The target was an ABM domain-containing protein from Actinomycetes.

Target sequence: MARCFQSVGLTPAEHRDDFVRAARKTGRESVANEPGSYRFEVIADETDPDLFYLNEVYADLDAFNTHADGPYFSAFFAEASAYAEGPKWLMRGTLVGDGVA

Starting nanobody, numbered sequentially along its chain: EVQLVESGGGLVQPGGSLRLSCAASGFFFMYYTNSWVRQAPGKGLEWIGRIDGDGDTKYNPSLKSLVTISRDNSKNTLYLQMNSLRAEDTATYYCARGYLSDDDYEDELSGLDYWGQGTTVTVSS

Modelled complex:
């Protein structure tokens, strides 16, 4: 069953656009090129402009581990680790159905 | 490149305490588990424990009263605090990375893919 991961992190205001660009690029490339990577979405908090969430969905834990070792996430981490704080898990779980309910 | 570098080893008296550090780079700590493993002279590898991305720990039952594993995500650093050290705790201590898993491996060592070079702890009068 598909695995879902949600996390939250802080990005200083001066790096907000850099974070969004890098995270969105990682999401597009991962979903396009990694068969087990279903979703990687960047979510801005409604009120705090420094807070961002990642919503990630994988076919299974092996697919998550493949993404974590993969070139797209590695490039994102190499850039974002210089300025972003966290992230930390909000939730780790199993996606029930196809996410439409 | 994934790298793990242990430090903080040395000579310590019986009953003493020591904190080992593991500086990690090249991977995102939260997406993996991290383990401490030791090898006493002339002995096999002994798994000490691990910490995952949520900070949840698991310990070798025979060692859990003596050790605490923690991490500092801001420094990308893993720690092993050891207390009430005994001569049998003399060993080379390794930091190792592992994948997330739903199940414990039968052998906790089999899931570890990158290892540091180790730091040596000697417990002696």
């Amino acid at each position: 069953m598909a695995r879902c991961f949600q996390s939250v992190g802080l990005t200083p205001a001066e790096h907000r656009d850099d974070f969004v660009r890098a995270a969105r690029k990682t999401g597009r490339e991962s979903v396009a090129n990694e068969p087990g990577s279903y979703r990687f979405e960047v979510i801005a908090d409604e009120t705090d402009p420094d807070l961002f969430y990642l919503n990630e969905v994988y076919a299974d834990l092996d697919a998550f581990n493949t993404h974590a070792d993969g070139p797209y996430f590695s490039a994102f981490f190499a850039e974002a680790s210089a300025y972003a704080e966290g992230p930390k898990w909000l939730m780790r779980g199993t996606l029930v159905g196809d996410g439409v309910a | 490149e994934v790298q793990l570098v242990e430090s903080g080893g040395g000579l310590v008296q019986p009953g003493g305490s020591l904190r080992l550090s593991c500086a990690a780079s090249g991977f995102f700590f939260m997406y993996y588990t991290n383990s401490w493993v030791r090898q006493a002279p002339g002995k096999g590898l002994e798994w000490i424990g691990r910490i995952d991305g949520d900070g949840d720990t698991k310990y070798n039952p025979s060692l859990k009263s003596l050790v605490t594993i923690s991490r500092d995500n801001s420094k990308n650093t893993l720690y092993l605090q050891m207390n009430s050290l005994r001569a049998e705790d003399t060993a080379t201590y390794y930091c190792a990375r592992g994948y997330l898993s739903d199940d414990d491996y039968e052998d906790e060592l089999s899931g570890l893919d990158y290892w540091g070079q180790g730091t040596t702890v000697t417990v002696s009068s």

All structures here were predicted, and every verdict on binding was computed from them rather than measured.

## Mutant 1: M30F and D52Y

The binder's Met30, in CDR1, lay against the target's Pro87, Lys88 and Trp89, while Asp52, in CDR2, formed a salt bridge with target Arg92. Making both aromatic was predicted to impair binding, so the starting design remained the parent sequence.

Phe30 touched the same three residues, but Tyr52 found no lasting partner, and binder Phe28 slipped off target Gly86. The lost salt bridge is a plausible cause, although the two replacements were not separated.

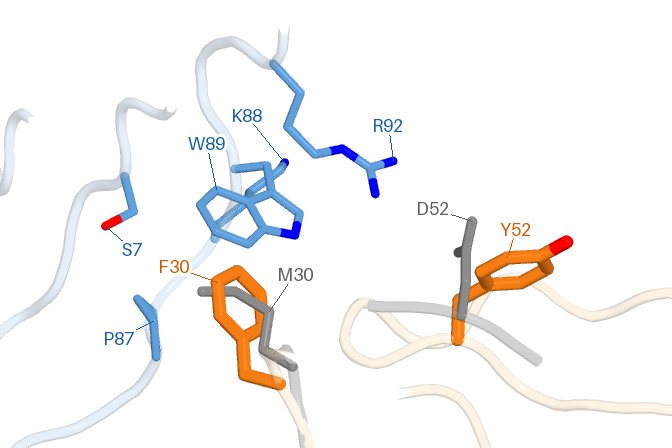
M30F and D52Y near target Pro87, Lys88, Trp89 and Arg92, with old side chains in gray, new ones in orange and target residues in blue. Throughout, dashed lines are the polar contacts of just the one model drawn; a bond that most other predictions lack is treated as absent in the text.

## Mutant 2: F27L

Phe27 in CDR1, which only grazed the target's Phe77, became leucine. The calculation strongly disfavored this mutant, and it was dropped.

No reliable bound arrangement emerged. So faint a contact does not explain so large an effect, but the ring may help hold CDR1 in shape.

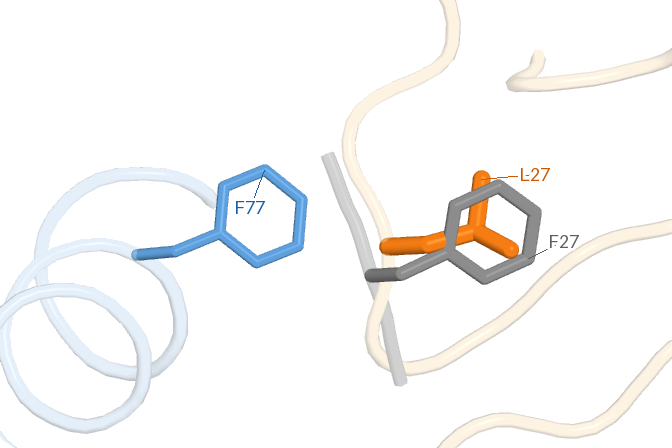
F27L beside target Phe77.

## Mutant 3: L100S and S101M

In CDR3, Leu100 rested on target Phe64 and hydrogen-bonded through its backbone to Asn65, while Ser101 brushed target Leu61. With serine and methionine in their places, the nanobody was expected to be a much weaker binder, and neither replacement was kept.

The complex could not be modelled with confidence. A small polar serine would probably cover Phe64 poorly, though Met101 may share the blame.

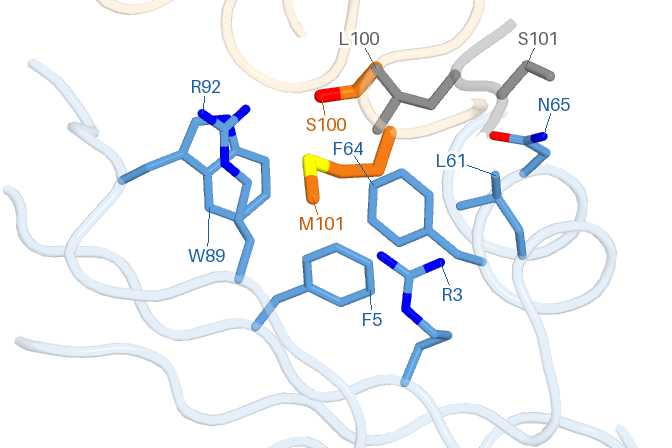
L100S and S101M with nearby target residues, including Leu61, Phe64 and Asn65.

## Mutant 4: D54M

Methionine replaced Asp54, a CDR2 residue that leaned on the target's Trp89 and formed a salt bridge with Arg92. This was predicted to improve binding, and the mutant became the parent sequence.

Met54 packed against both Trp89 and Arg92, and binder Leu100 gained contacts with target Phe5 and Trp89. A long, flexible nonpolar chain may suit the indole ring and the arginine's hydrocarbon stem better than a carboxylate does, especially with Asp52 already pairing with the charge.

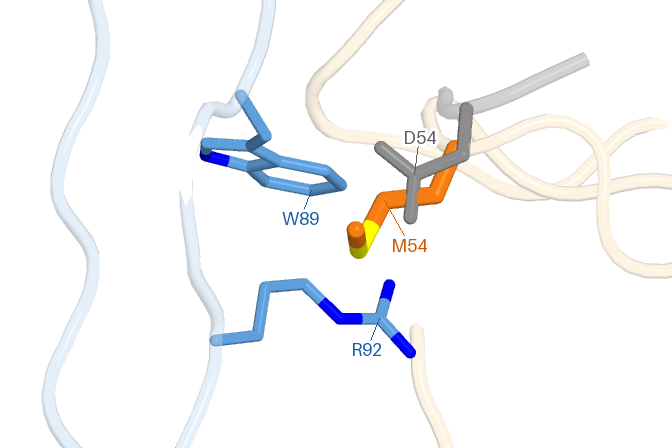
D54M next to target Trp89 and Arg92.

## Mutant 5: D102I

Asp102 in CDR3 paired with the charge of target Arg3 and touched Leu61. Putting isoleucine there was predicted to destabilize the complex, so the aspartate stayed.

Ile102 made no persistent contact. Binder Leu100 also lost its packing against target Phe5 and Leu61 and its backbone hydrogen bond to Asn65, which suggests that the salt bridge had anchored this stretch of the loop.

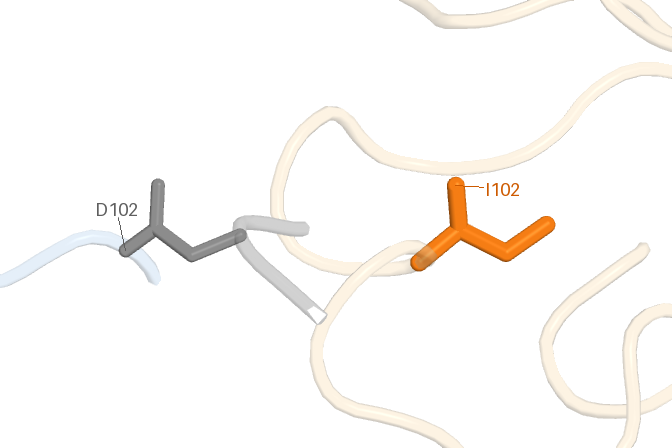
D102I, with the old binder laid onto the new pose and no target residue close enough to draw.

## Mutant 6: M54V

The binder's Met54, lying across target Trp89 and Arg92, was shortened to valine. The replacement was predicted to be highly damaging, and methionine was retained.

Val54 still touched both partners, while binder Leu100 lost target Phe5 and Trp89. Those changes hardly account for the size of the effect. Being nonpolar was apparently not enough, and a short, branched side chain may lack the reach to fit well here.

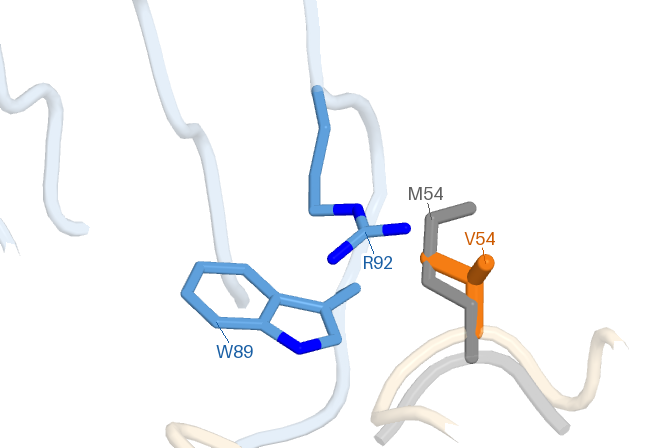
M54V against target Trp89 and Arg92.

## Mutant 7: D52Y and G53P

Two CDR2 neighbors changed together: Asp52, the salt-bridge partner of target Arg92, and Gly53, which skimmed target Trp89. The pair was predicted to impair binding severely and was discarded.

There was no trustworthy pose to inspect. Tyrosine removed the charge, and proline may have forbidden a backbone shape that glycine allowed.

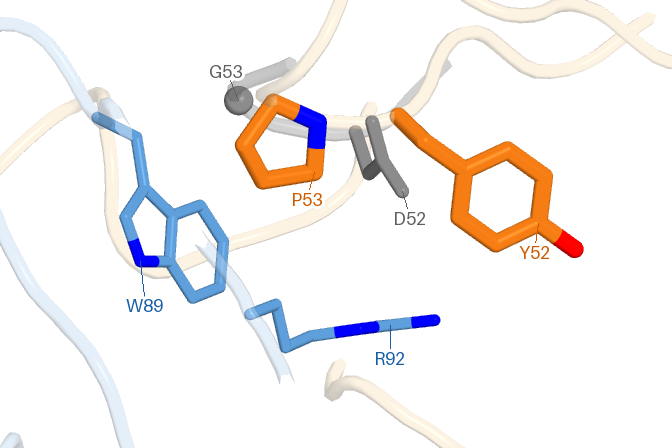
D52Y and G53P near target Trp89 and Arg92.

## Mutant 8: Y31T

Tyr31 in CDR1 sat among the target's Phe64, Ala68, Phe73 and Trp89 and hydrogen-bonded to Glu56. Threonine in its place was disfavored by the calculation, leaving the parent sequence unchanged.

Thr31 reached only Phe64, while binder Phe28 shifted from target Gly86 to Phe76. Threonine also carries a hydroxyl, but it seems too short to fill this largely aromatic pocket or to reach Glu56.

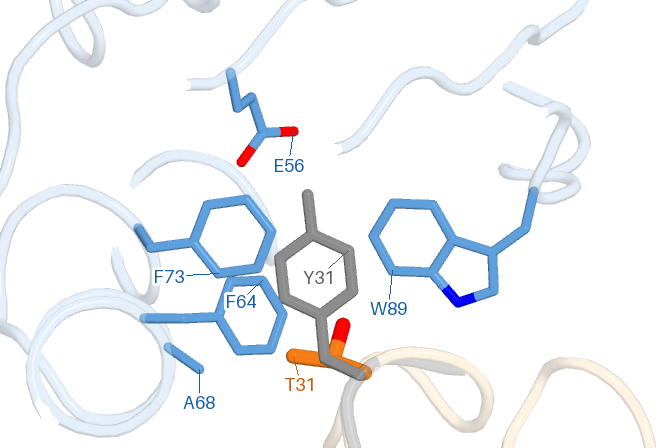
Y31T among target Glu56, Phe64, Ala68, Phe73 and Trp89.

## Mutant 9: Y31N and L100Q

Amide side chains replaced the binder's Tyr31, in that same pocket, and Leu100, which now touched target Phe5, Leu61, Phe64 and Trp89. The result was expected to be a weaker binder and was not carried forward.

Asn31 held on to just Phe64 and Ala68. Gln100 lost Phe5, but kept the other packing and the backbone bond to target Asn65, and added a hydrogen bond to Arg92. The missing tyrosine ring is the likelier cause, given mutant 8, though glutamine's own effect is unknown.

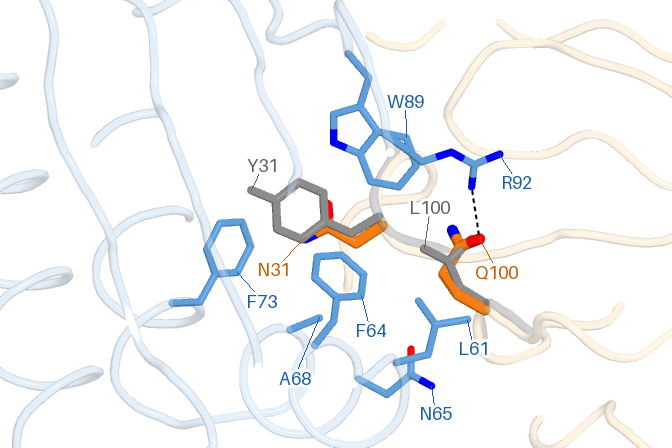
Y31N and L100Q with surrounding target residues, including Phe64, Ala68, Trp89 and Arg92.

## Mutant 10: F29T

Phe29 in CDR1 had no consistent contact with the target. The calculation favored its replacement by threonine, and F29T joined D54M in the parent sequence.

Thr29 made no steady contact either, but its neighbors adjusted. Phe28 traded target Gly86 for Phe76, Met30 gained a backbone hydrogen bond to target Trp89, and Tyr31 added packing against target Glu56. The smaller residue may have let CDR1 settle more snugly, outweighing binder Leu100's loss of target Phe5 and Trp89.

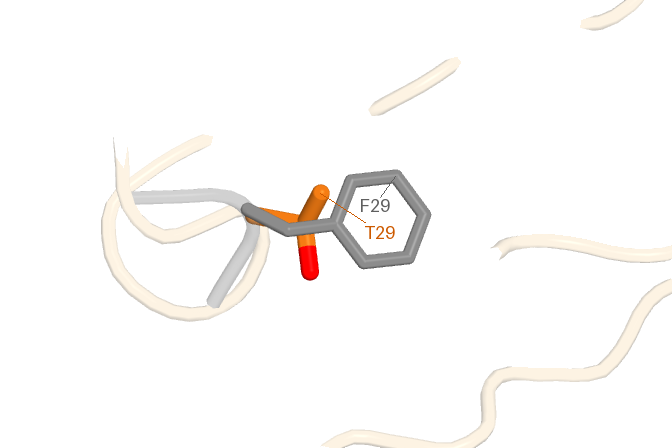
F29T, with no target residue near enough to be shown.

## Mutant 11: L100V and S110A

Both replacements fell in CDR3, where Leu100 still lay against target Leu61 and Phe64 and bonded to Asn65, and Ser110 had no regular target partner. Together they were predicted to stabilize the complex, and both were adopted.

Val100 preserved the packing and the backbone hydrogen bond, while Ala110 stayed out of the interface. The contacts therefore do not explain the gain, and neither replacement can claim it alone.

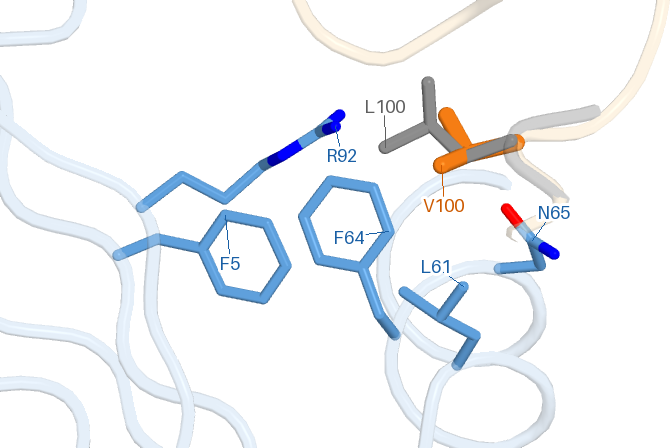
L100V near target Phe5, Leu61, Phe64, Asn65 and Arg92.

## Mutant 12: M54E and D103E

Glutamate replaced both the binder's Met54, which covered target Trp89 and Arg92, and Asp103, a CDR3 residue without a stable target contact. This combination was predicted to be damaging and was set aside.

Glu54 packed against Arg92 and formed a salt bridge with it, but no longer touched Trp89, and Glu103 engaged nothing on the target. The extra charge pair may have been a poor trade for covering the tryptophan.

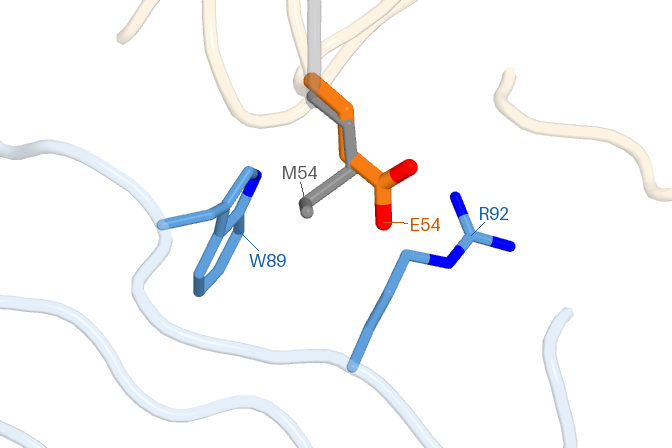
M54E beside target Trp89 and Arg92.

## Mutant 13: Y31M and Y99N

This mutant exchanged two binder tyrosines. Tyr31 filled the pocket by target Glu56, and Tyr99 in CDR3 lay along target Asn65 and Asp69, hydrogen-bonding to the latter. A far weaker binder was expected from the change, so both tyrosines stayed.

The nanobody could not be placed on the target with any certainty. Removing two rings and their hydroxyls probably loosened CDR1 and CDR3 at once.

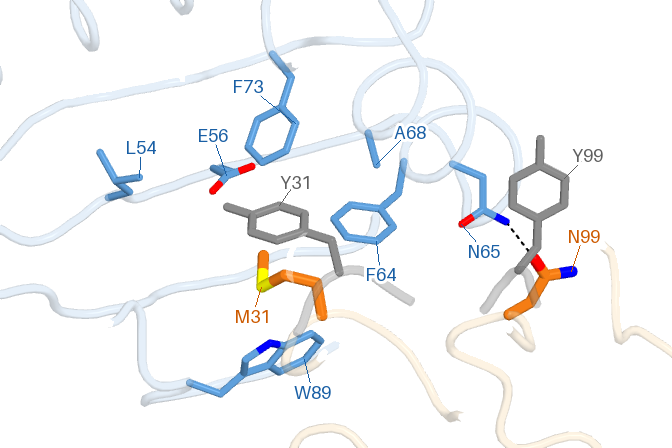
Y31M and Y99N amid target residues including Glu56, Phe64, Asn65, Phe73 and Trp89.

## Mutant 14: D103E

The binder's Asp103, with no steady partner on the target, was now changed to glutamate by itself. The replacement was predicted to be tolerated, making essentially no difference, and the parent sequence kept its aspartate.

Glu103 preserved the charge and likewise stayed clear of the target. This points to M54E as the source of the predicted loss in mutant 12.

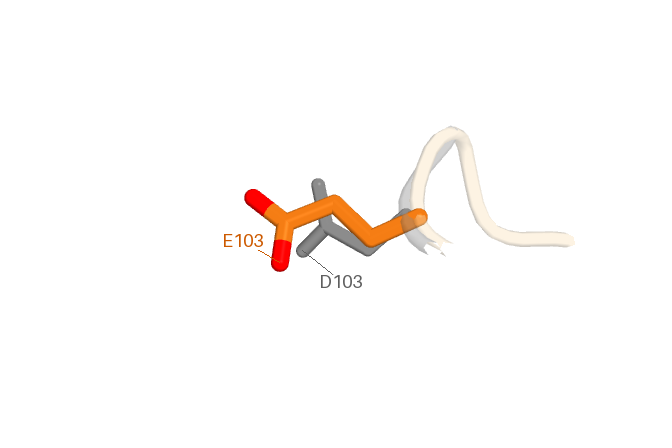
D103E, with no target residue within drawing distance.

## Mutant 15: F27L and Y32T

In CDR1, Phe27 lightly touched target Phe77, while Tyr32 rested on target Ala68 and hydrogen-bonded to its backbone and to Asp69. Replacing both was predicted to destabilize the complex greatly, and the mutant was rejected.

No dependable binding pose was found. Because F27L alone had done similar harm in the starting design, this says little about the cost of Y32T.

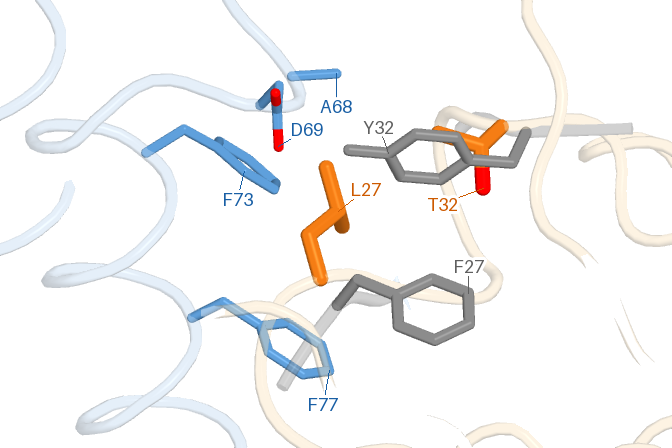
F27L and Y32T near target Ala68, Asp69, Phe73 and Phe77.

## Mutant 16: M30I and T33I

Isoleucine went into two CDR1 positions. Met30 ran along target Pro87, Lys88 and Trp89, with a backbone hydrogen bond to the tryptophan, whereas Thr33 had no sustained target contact. The pair was predicted to be advantageous and entered the parent sequence.

Ile30 kept all of methionine's contacts, Ile33 added none, and the binder's framework residue Asn73 lost a hydrogen bond to the backbone of target Pro87. None of this accounts for the gain, although either isoleucine might have steadied the loop.

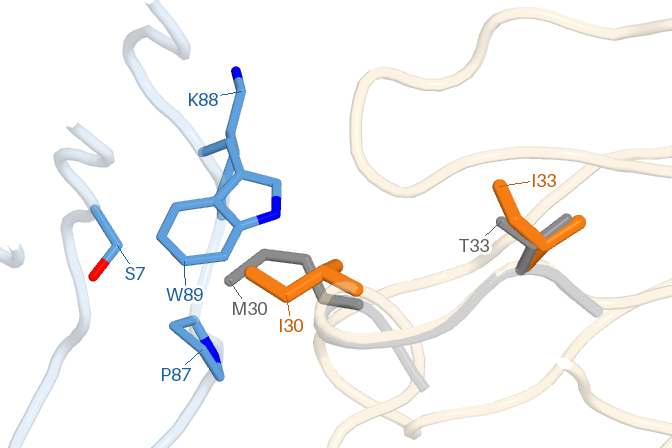
M30I and T33I with target Ser7, Pro87, Lys88 and Trp89.

## What this target wants from a binder

Mutant 16 was the best design overall, carrying F29T, M30I, T33I, D54M, L100V and S110A. It was expected to be a much stronger binder than the starting nanobody, and its interface was predicted with confidence.

Final sequence: EVQLVESGGGLVQPGGSLRLSCAASGFFTIYYINSWVRQAPGKGLEWIGRIDGMGDTKYNPSLKSLVTISRDNSKNTLYLQMNSLRAEDTATYYCARGYVSDDDYEDELAGLDYWGQGTTVTVSS

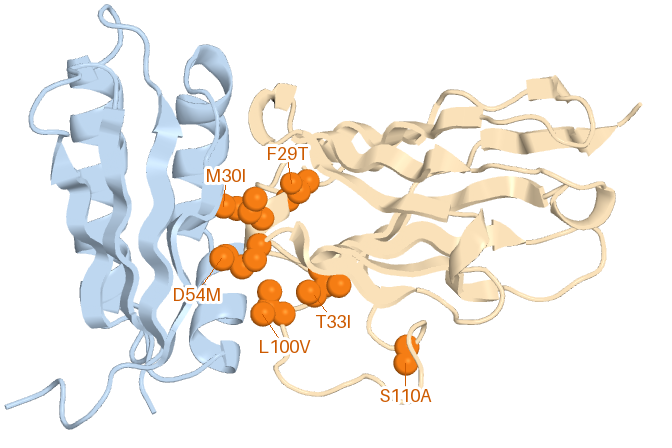
The whole final complex, with the target in pale blue, the binder in pale orange and side chains that differ from the start as orange spheres.

The predictions favor a binder that covers the target's aromatic surface with well-fitted, largely nonpolar side chains. In CDR1, that meant Tyr31 filling its pocket and bonding to target Glu56, Phe28 against target Phe73, Phe76, Phe77 and Pro87, and isoleucine or methionine at position 30 along target Pro87 to Trp89. Methionine was preferred at binder position 54, spanning target Trp89 and Arg92, and valine or leucine served at position 100, against target Leu61 and Phe64.

Around that core, the favored designs kept their polar links. Binder Asp52 and Asp102 paired with target Arg92 and Arg3, respectively, and binder Tyr32, Arg97 and Tyr99 converged on target Asp69.

The calculations argue against shrinking the binder's Tyr31, putting valine or an acid at position 54, or swapping Asp102 for a hydrophobe. Tyr52, Pro53, Asn99 and Ser100 are also suspect, though they appeared only in double mutants. Binder residues with little or no target contact deserve care too, since the predictions favored keeping the ring of Phe27 but trading that of Phe29 for threonine.